# Mutations at the interface of a nanobody and a putative quinol monooxygenase

A tyrosine on a β-strand, beside leucines from a neighbouring helix, marked the site studied on a putative quinol monooxygenase from Sphingomonadaceae. The binder was a 115-residue nanobody. All structures and mutational effects were predicted computationally rather than measured.

Target sequence: MPDLQHGSIATLIEFTVDVARLDEFLAYMAEVAPGTRSFAGNLGFWTYADPENPAHVVHHVAWDSLASQLRYMEWRESTGVFDMIRSFIIEGPQLTYWQLTDIY

Starting nanobody: QVQLVESGGGLVQAGGSLRLSCAASGFTLNRILVYWYRQAPGKEREWVAAINTNSGLTEYADSVKGRFTISRDNAKNTVYLQMNSLKPEDTAVYYCYVYDFRKYWGQGTQVTVSA

Modelled complex:
């Protein structure tokens, strides 16, 4: 289990994909998500879908530090993966950035 | 319409200081990541500093650590880069950058550090 600590950070990314391409999107995510989870400093990657609209999703990514997140984002932009993901999106994305303060 | 406008650049002697500002319109800078990048003549654009405007967490490139400070004033929708102990190798166009899965760049502000 990844060690979440005070100072760990999370990104929540909410968006809707083109429903006609949802199966293609999910296949693409299955291909690229392992690279996210194996990237240095990753503490987890979870995906959620609206039960009433499976094309409406949230991705939740946790990092041990801001530096790790920044290196990851630069890598994904440079490899074109984020460009491909953007091509599926018809609404959003909405990104928010959070810092873990306590574990209860 | 999202706009990022940098200001505060100029000519300064080595050892001097400058404070850059990045003001946003059409977009709120709180609760996001804001970056400074720079591009020196003949070089690729390089990352300088980042701030999470919600938490105040910051990170710096090794080349500027201890000399540069990134900060925010969320009430003014503005992020700053305080640059101290400037060196000729800091000469570059400095860009404010906001990543909201779409890339938003400012126009840049020139910083020139003379020997």
């Amino acid at each position: 289990m990844p060690d979440l600590q005070h100072g760990s950070i999370a990104t929540l990314i909410e968006f809707t994909v083109d429903v006609a391409r949802l199966d293609e999107f999910l296949a693409y995510m299955a291909e690229v998500a392992p690279g996210t989870r194996s990237f240095a400093g990753n503490l987890g990657f979870w995906t959620y879908a609206d039960p009433e609209n499976p094309a409406h999703v949230v991705h939740h990514v946790a990092w041990d530090s801001l530096a790790s997140q920044l290196r990851y984002m630069e890598w994904r932009e440079s490899t074109g993966v984020f460009d491909m993901i953007r091509s599926f999106i018809i609404e959003g994305p909405q990104l928010t950035y959070w810092q873990l303060t306590d574990i209860y | 319409q999202v706009q990022l406008v940098e200001s505060g650049g100029g000519l300064v002697q080595a050892g001097g200081s400058l404070r850059l500002s990045c003001a946003a319109s059409g977009f709120t800078l709180n609760r996001i990541l804001v970056y400074w990048y720079r591009q020196a003549p003949g070089k690729e654009r390089e990352w300088v500093a980042a701030i999470n405007t919600n938490s105040g967490l910051t990170e710096y490139a090794d080349s500027v650590k201890g000399r540069f400070t990134i900060s925010r004033d969320n009430a003014k929708n503005t992020v700053y880069l305080q640059m101290n102990s400037l060196k000729p190798e800091d000469t570059a166009v400095y860009y404010c950058y906001v990543y909201d899965f779409r890339k938003y760049w400012g126009q840049g502000t020139q910083v020139t550090v003379s020997a």

Numbering ran sequentially along each chain, not by an antibody scheme. Each variant was compared with its parent sequence, the best design up to that point.

## F101L

In CDR3, F101 lay against target F82, I85, R86, I89, P93 and L95, with a backbone hydrogen bond to R86. The leucine variant was predicted to bind about as strongly as the parent sequence and was not kept. It could not be placed reliably, leaving the tie unexplained.

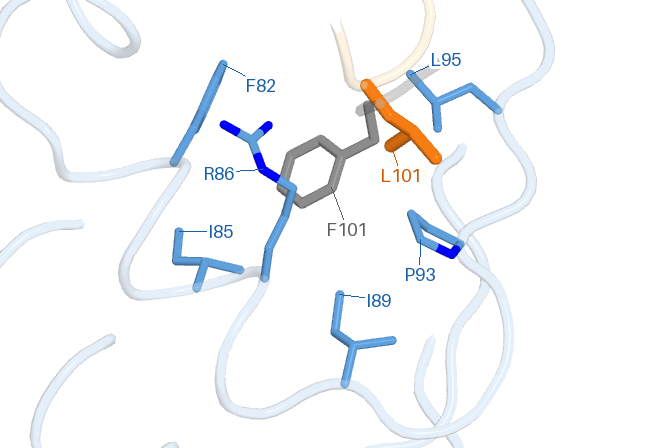
F101L beside target F82, I85, R86 and L95, with the old side chain gray, the new one orange and target residues blue. Dashes in these pictures mark polar contacts in a single prediction; the text counts only contacts that most of the models share.

## R31M

R31 in CDR1 rested on target W98. In the prediction, the methionine mutant looked neutral and was set aside. Methionine also reached target W98, suggesting that this contact needed no positive charge.

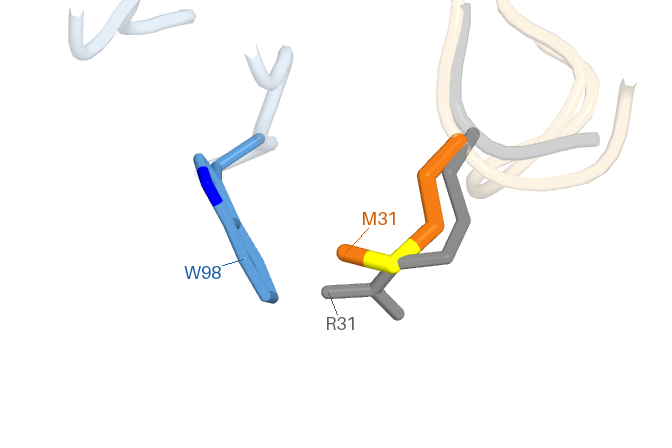
R31M beside target W98.

## L33K

L33 in CDR1 touched target L66 and Y97. Against the target, the lysine variant was predicted to perform worse than the parent sequence and was dropped. Its placement was uncertain, but burying a charge beside these largely nonpolar residues was plausibly costly.

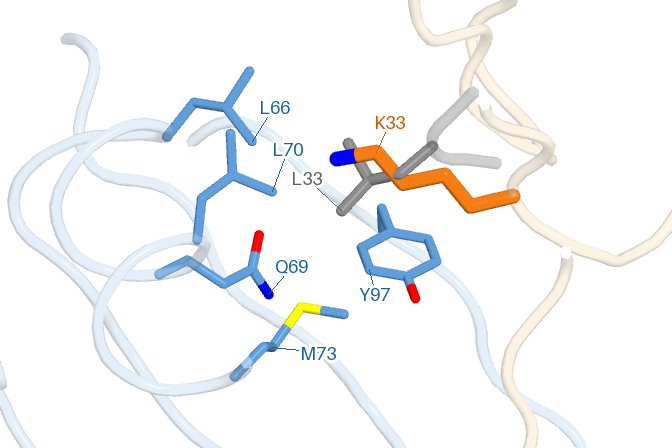
L33K near target L66, L70 and Y97.

## L33Y

Tyrosine next replaced the same leucine beside target L66 and Y97. With L33Y in place, the modelled binder appeared to match the parent sequence, which was retained. Tyrosine preserved both contacts, and binder Y35 reached target L66, so extra bulk seemed tolerated without benefit.

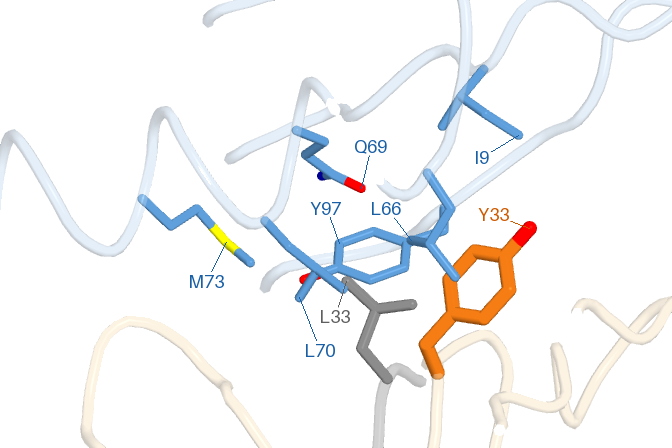
L33Y near target I9, L66 and Y97.

## L33V and D100I

L33V shortened the side chain facing target L66 and Y97, while D100I replaced a CDR3 aspartate that grazed target P93 and L95. Predicted binding was essentially unchanged, and the pair was not adopted. V33 kept the leucine's partners, and I100 only brushed target L95. Binder R31 gained contact with target T96 and a backbone hydrogen bond to target Y97, while binder S55 hydrogen-bonded to target Q99. This variant alone could not separate the mutations' effects.

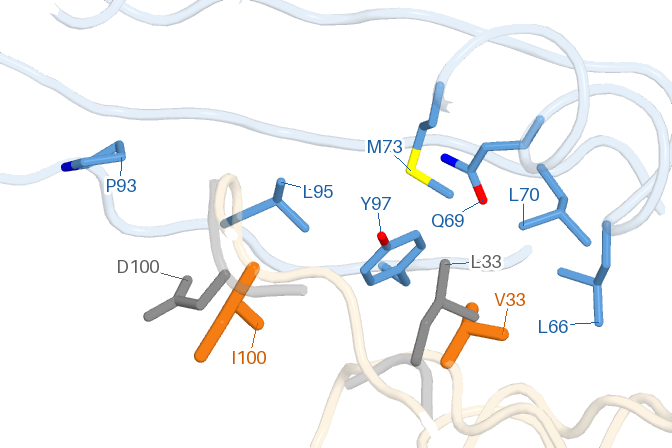
L33V and D100I with target L66, P93, L95 and Y97.

## Y99P

Y99 in CDR3 contacted target M73, E77, F82 and L95, with a hydrogen bond to E77 and a backbone one to target Y97. Computationally, the proline mutant looked no better or worse and was not kept. Proline touched only target M73. New contacts from binder N52, D100 and F101 to target Y97, L95 and I13, respectively, may have compensated.

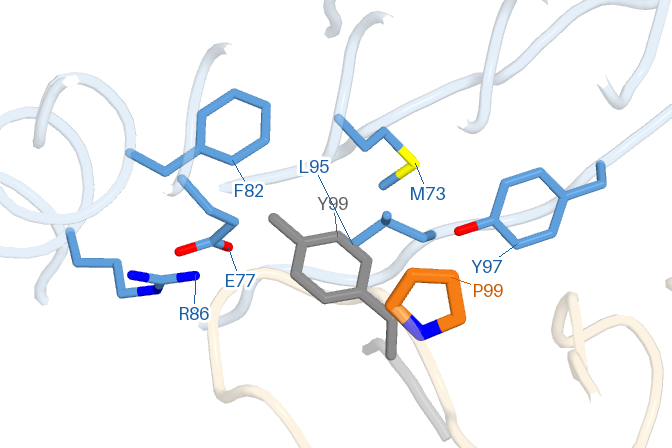
Y99P among target M73, E77, F82 and L95.

## E59I and F101M

Isoleucine replaced CDR2 E59, which lay against target L66 and A67, and methionine replaced F101 in the hydrophobic patch around target F82. The variant was predicted to perform worse than the parent sequence and was discarded. No dependable structure emerged, and neither mutation could be blamed individually.

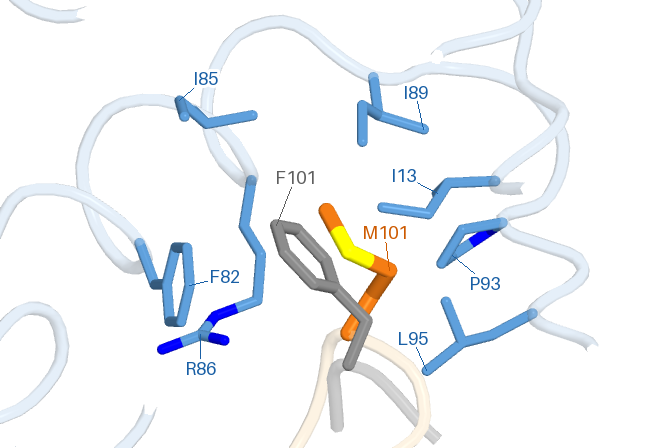
F101M among target I13, F82, I85 and L95.

## L33V

Valine alone now replaced L33 against target L66 and Y97. With L33V in place, the binder was predicted to outbind the parent sequence by a wide margin, and the mutation was carried forward. V33 kept both contacts, binder R31 formed a backbone-to-backbone hydrogen bond with target Y97, and binder I32 and Y35 reached target Y97 and M73, respectively.

Compact, β-branched valine may have let CDR1 settle against the target strand in a way that leucine, lysine and tyrosine did not. By comparison, D100I had apparently cancelled this benefit in the earlier pair.

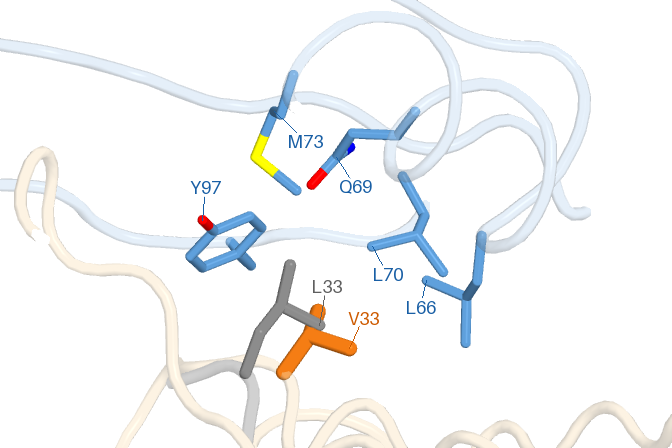
L33V near target L66, M73 and Y97.

## R31N

Binder R31 now touched target T96 and W98, besides its backbone bond to target Y97. The asparagine variant was predicted to bind about as strongly as the parent sequence and was not adopted. N31 retained only the target T96 contact, so the contacts did not explain the tie.

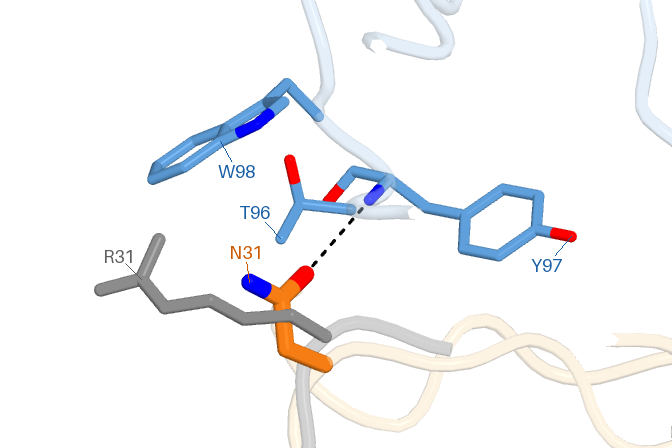
R31N beside target T96, Y97 and W98.

## L57H

L57 in CDR2 sat against target I9, L66 and Q99. The histidine mutant looked like an improvement in the prediction and became the parent sequence. H57 retained target L66 and Q99 but not I9, and binder Y35 lost target M73. A polar ring may have suited the neighbouring glutamine better, although no added contact accounted for the gain.

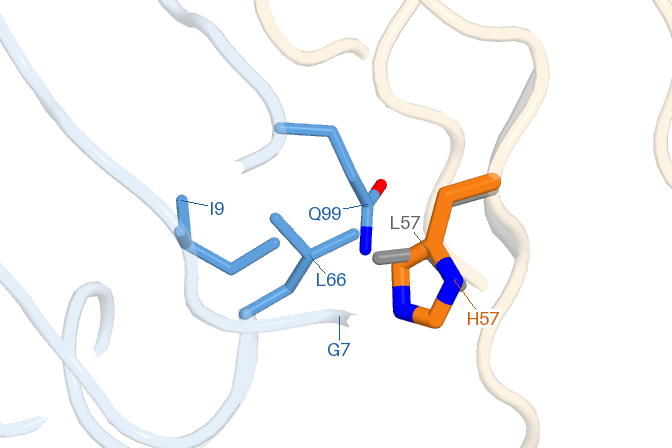
L57H near target I9, L66 and Q99.

## S55N

S55 in CDR2 touched and hydrogen-bonded to target Q99. Against the target, the asparagine variant was computed to perform worse than the parent sequence, so serine stayed. N55 preserved both interactions, and binder F101 gained target I89, leaving no evident cause for the decline.

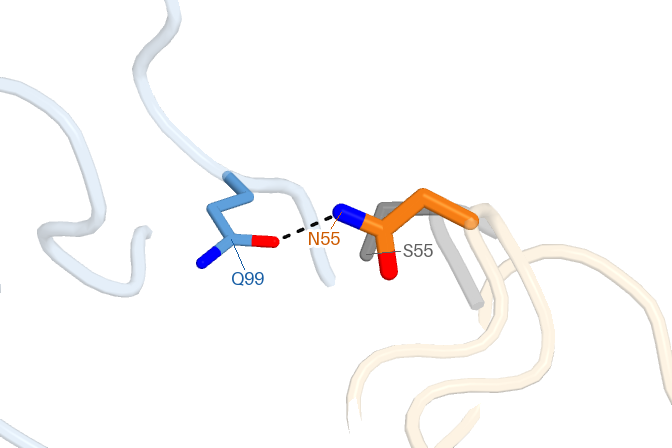
S55N beside target Q99.

## I32L and N52L

Leucines replaced CDR1 I32, which touched target Y97, and CDR2 N52, which touched target L66. With both in place, the modelled binder appeared to outbind the parent sequence, and both were kept. L32 stayed on target Y97, while L52 lay against target Y97 and Q99. Binder Y35 gained a hydrogen bond to target Q69, and binder F101 reached target I13. Better packing along the strand was a plausible cause, though neither mutation was tested alone.

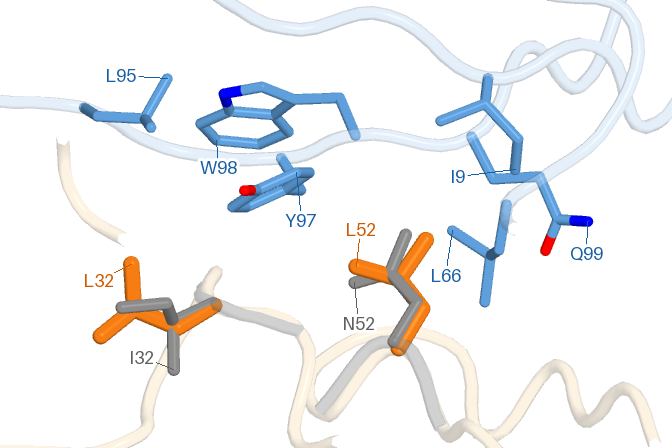
I32L and N52L with target L66, Y97, W98 and Q99.

## L52I

Binder L52, against target Y97 and Q99, was exchanged for its isomer isoleucine. This variant was predicted to bind far more weakly than the parent sequence and was rejected. I52 touched target L66 instead, while binder A50 lost target L66 and binder F101 lost target I13. Branching nearer the backbone probably kept the side chain from fitting against the strand.

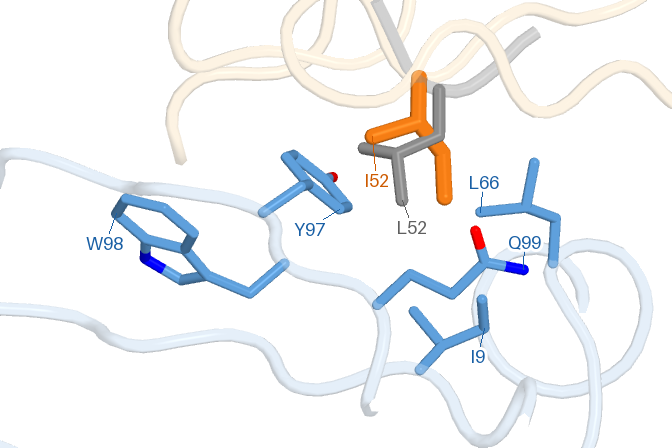
L52I near target L66, Y97 and Q99.

## R31N

Asparagine again replaced binder R31, which still touched target T96 and W98 and bonded to the Y97 backbone. This time the mutant looked like a predicted improvement and was carried forward. N31 preserved all these interactions. The intervening mutations at binder positions 32, 52 and 57 may have positioned the loop to suit a shorter side chain.

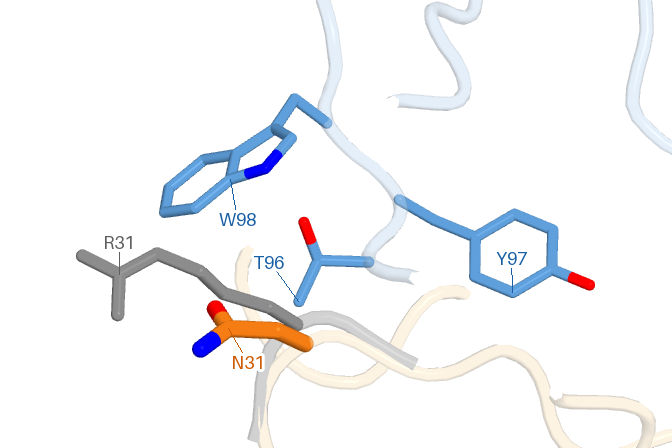
R31N with target T96, Y97 and W98.

## A50D

A50 in CDR2 rested on target L66. The aspartate variant was predicted to perform worse than the parent sequence and was dropped. D50 scarcely reached target L66, binder framework residues Y37 and W47 lost target L70, and W47 also lost target A67. A carboxylate probably suited this nonpolar helix face poorly.

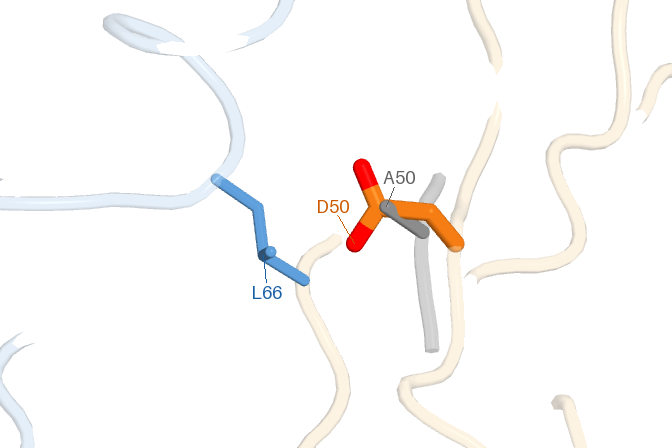
A50D beside target L66.

## Y99F

Binder Y99 contacted target M73, E77 and F82 and hydrogen-bonded to E77. With phenylalanine in place, the modelled binder appeared to match the parent sequence, so tyrosine stayed. F99 lost target E77, gained target L95 and kept the backbone bond to target Y97. A salt bridge from binder K103 to target E77, and contact between binder F101 and target I89, may have offset the missing hydroxyl.

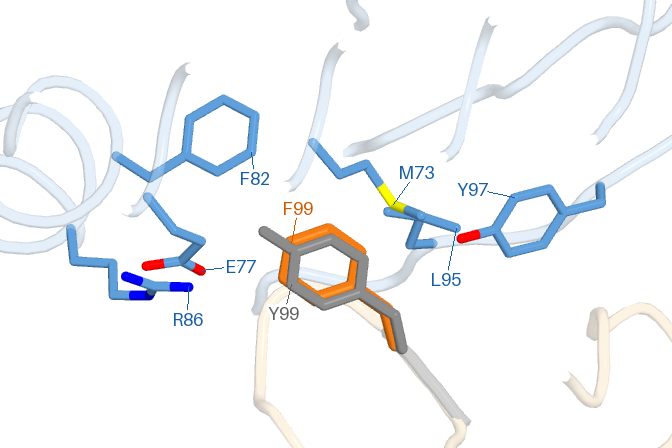
Y99F among target M73, E77, F82 and L95.

## N54D

N54 in CDR2 hydrogen-bonded to the backbone of target Y97. The aspartate variant was predicted to bind about as strongly as the parent sequence and was not adopted. D54 made no persistent target contact, suggesting that the bond contributed little.

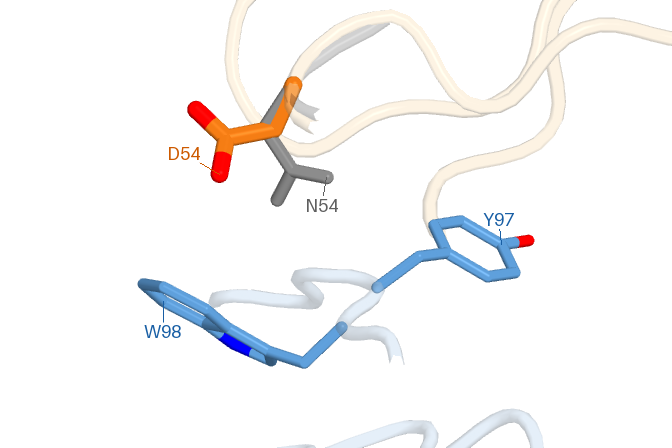
N54D near target Y97 and W98.

## The design with R31N, I32L, L33V, N52L and L57H

The best design carried these five mutations. Its modelled interface was confident, and it was predicted to bind far better than the starting nanobody.

Final nanobody: QVQLVESGGGLVQAGGSLRLSCAASGFTLNNLVVYWYRQAPGKEREWVAAILTNSGHTEYADSVKGRFTISRDNAKNTVYLQMNSLKPEDTAVYYCYVYDFRKYWGQGTQVTVSA

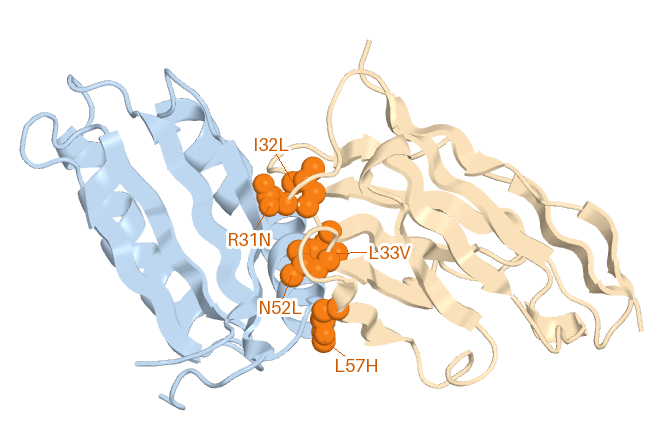
The final complex, with the target pale blue, the binder pale orange and side chains that differ from the start as orange spheres.

The predictions favored a close fit along the target strand from T96 to Q99, centred on Y97. On the binder, this meant compact valine at 33, leucine at 52 (introduced with leucine at 32), and serine at 55 and histidine at 57 facing target Q99. Asparagine at 31 helped only in the later background, where its backbone bond to target Y97 survived.

Against the target helices, the favored binder placed small, nonpolar A50 on target L66 and aromatic Y35, Y37 and W47 on target L70. Binder Y99 and F101 covered the patch around target F82, although proline or phenylalanine at 99 and leucine at 101 gave comparable predictions.

The predictions disfavored charged side chains near target L66, namely lysine at binder position 33 and aspartate at 50. They also argued against S55N, D100I alongside V33, the E59I and F101M pair, and especially isoleucine at 52.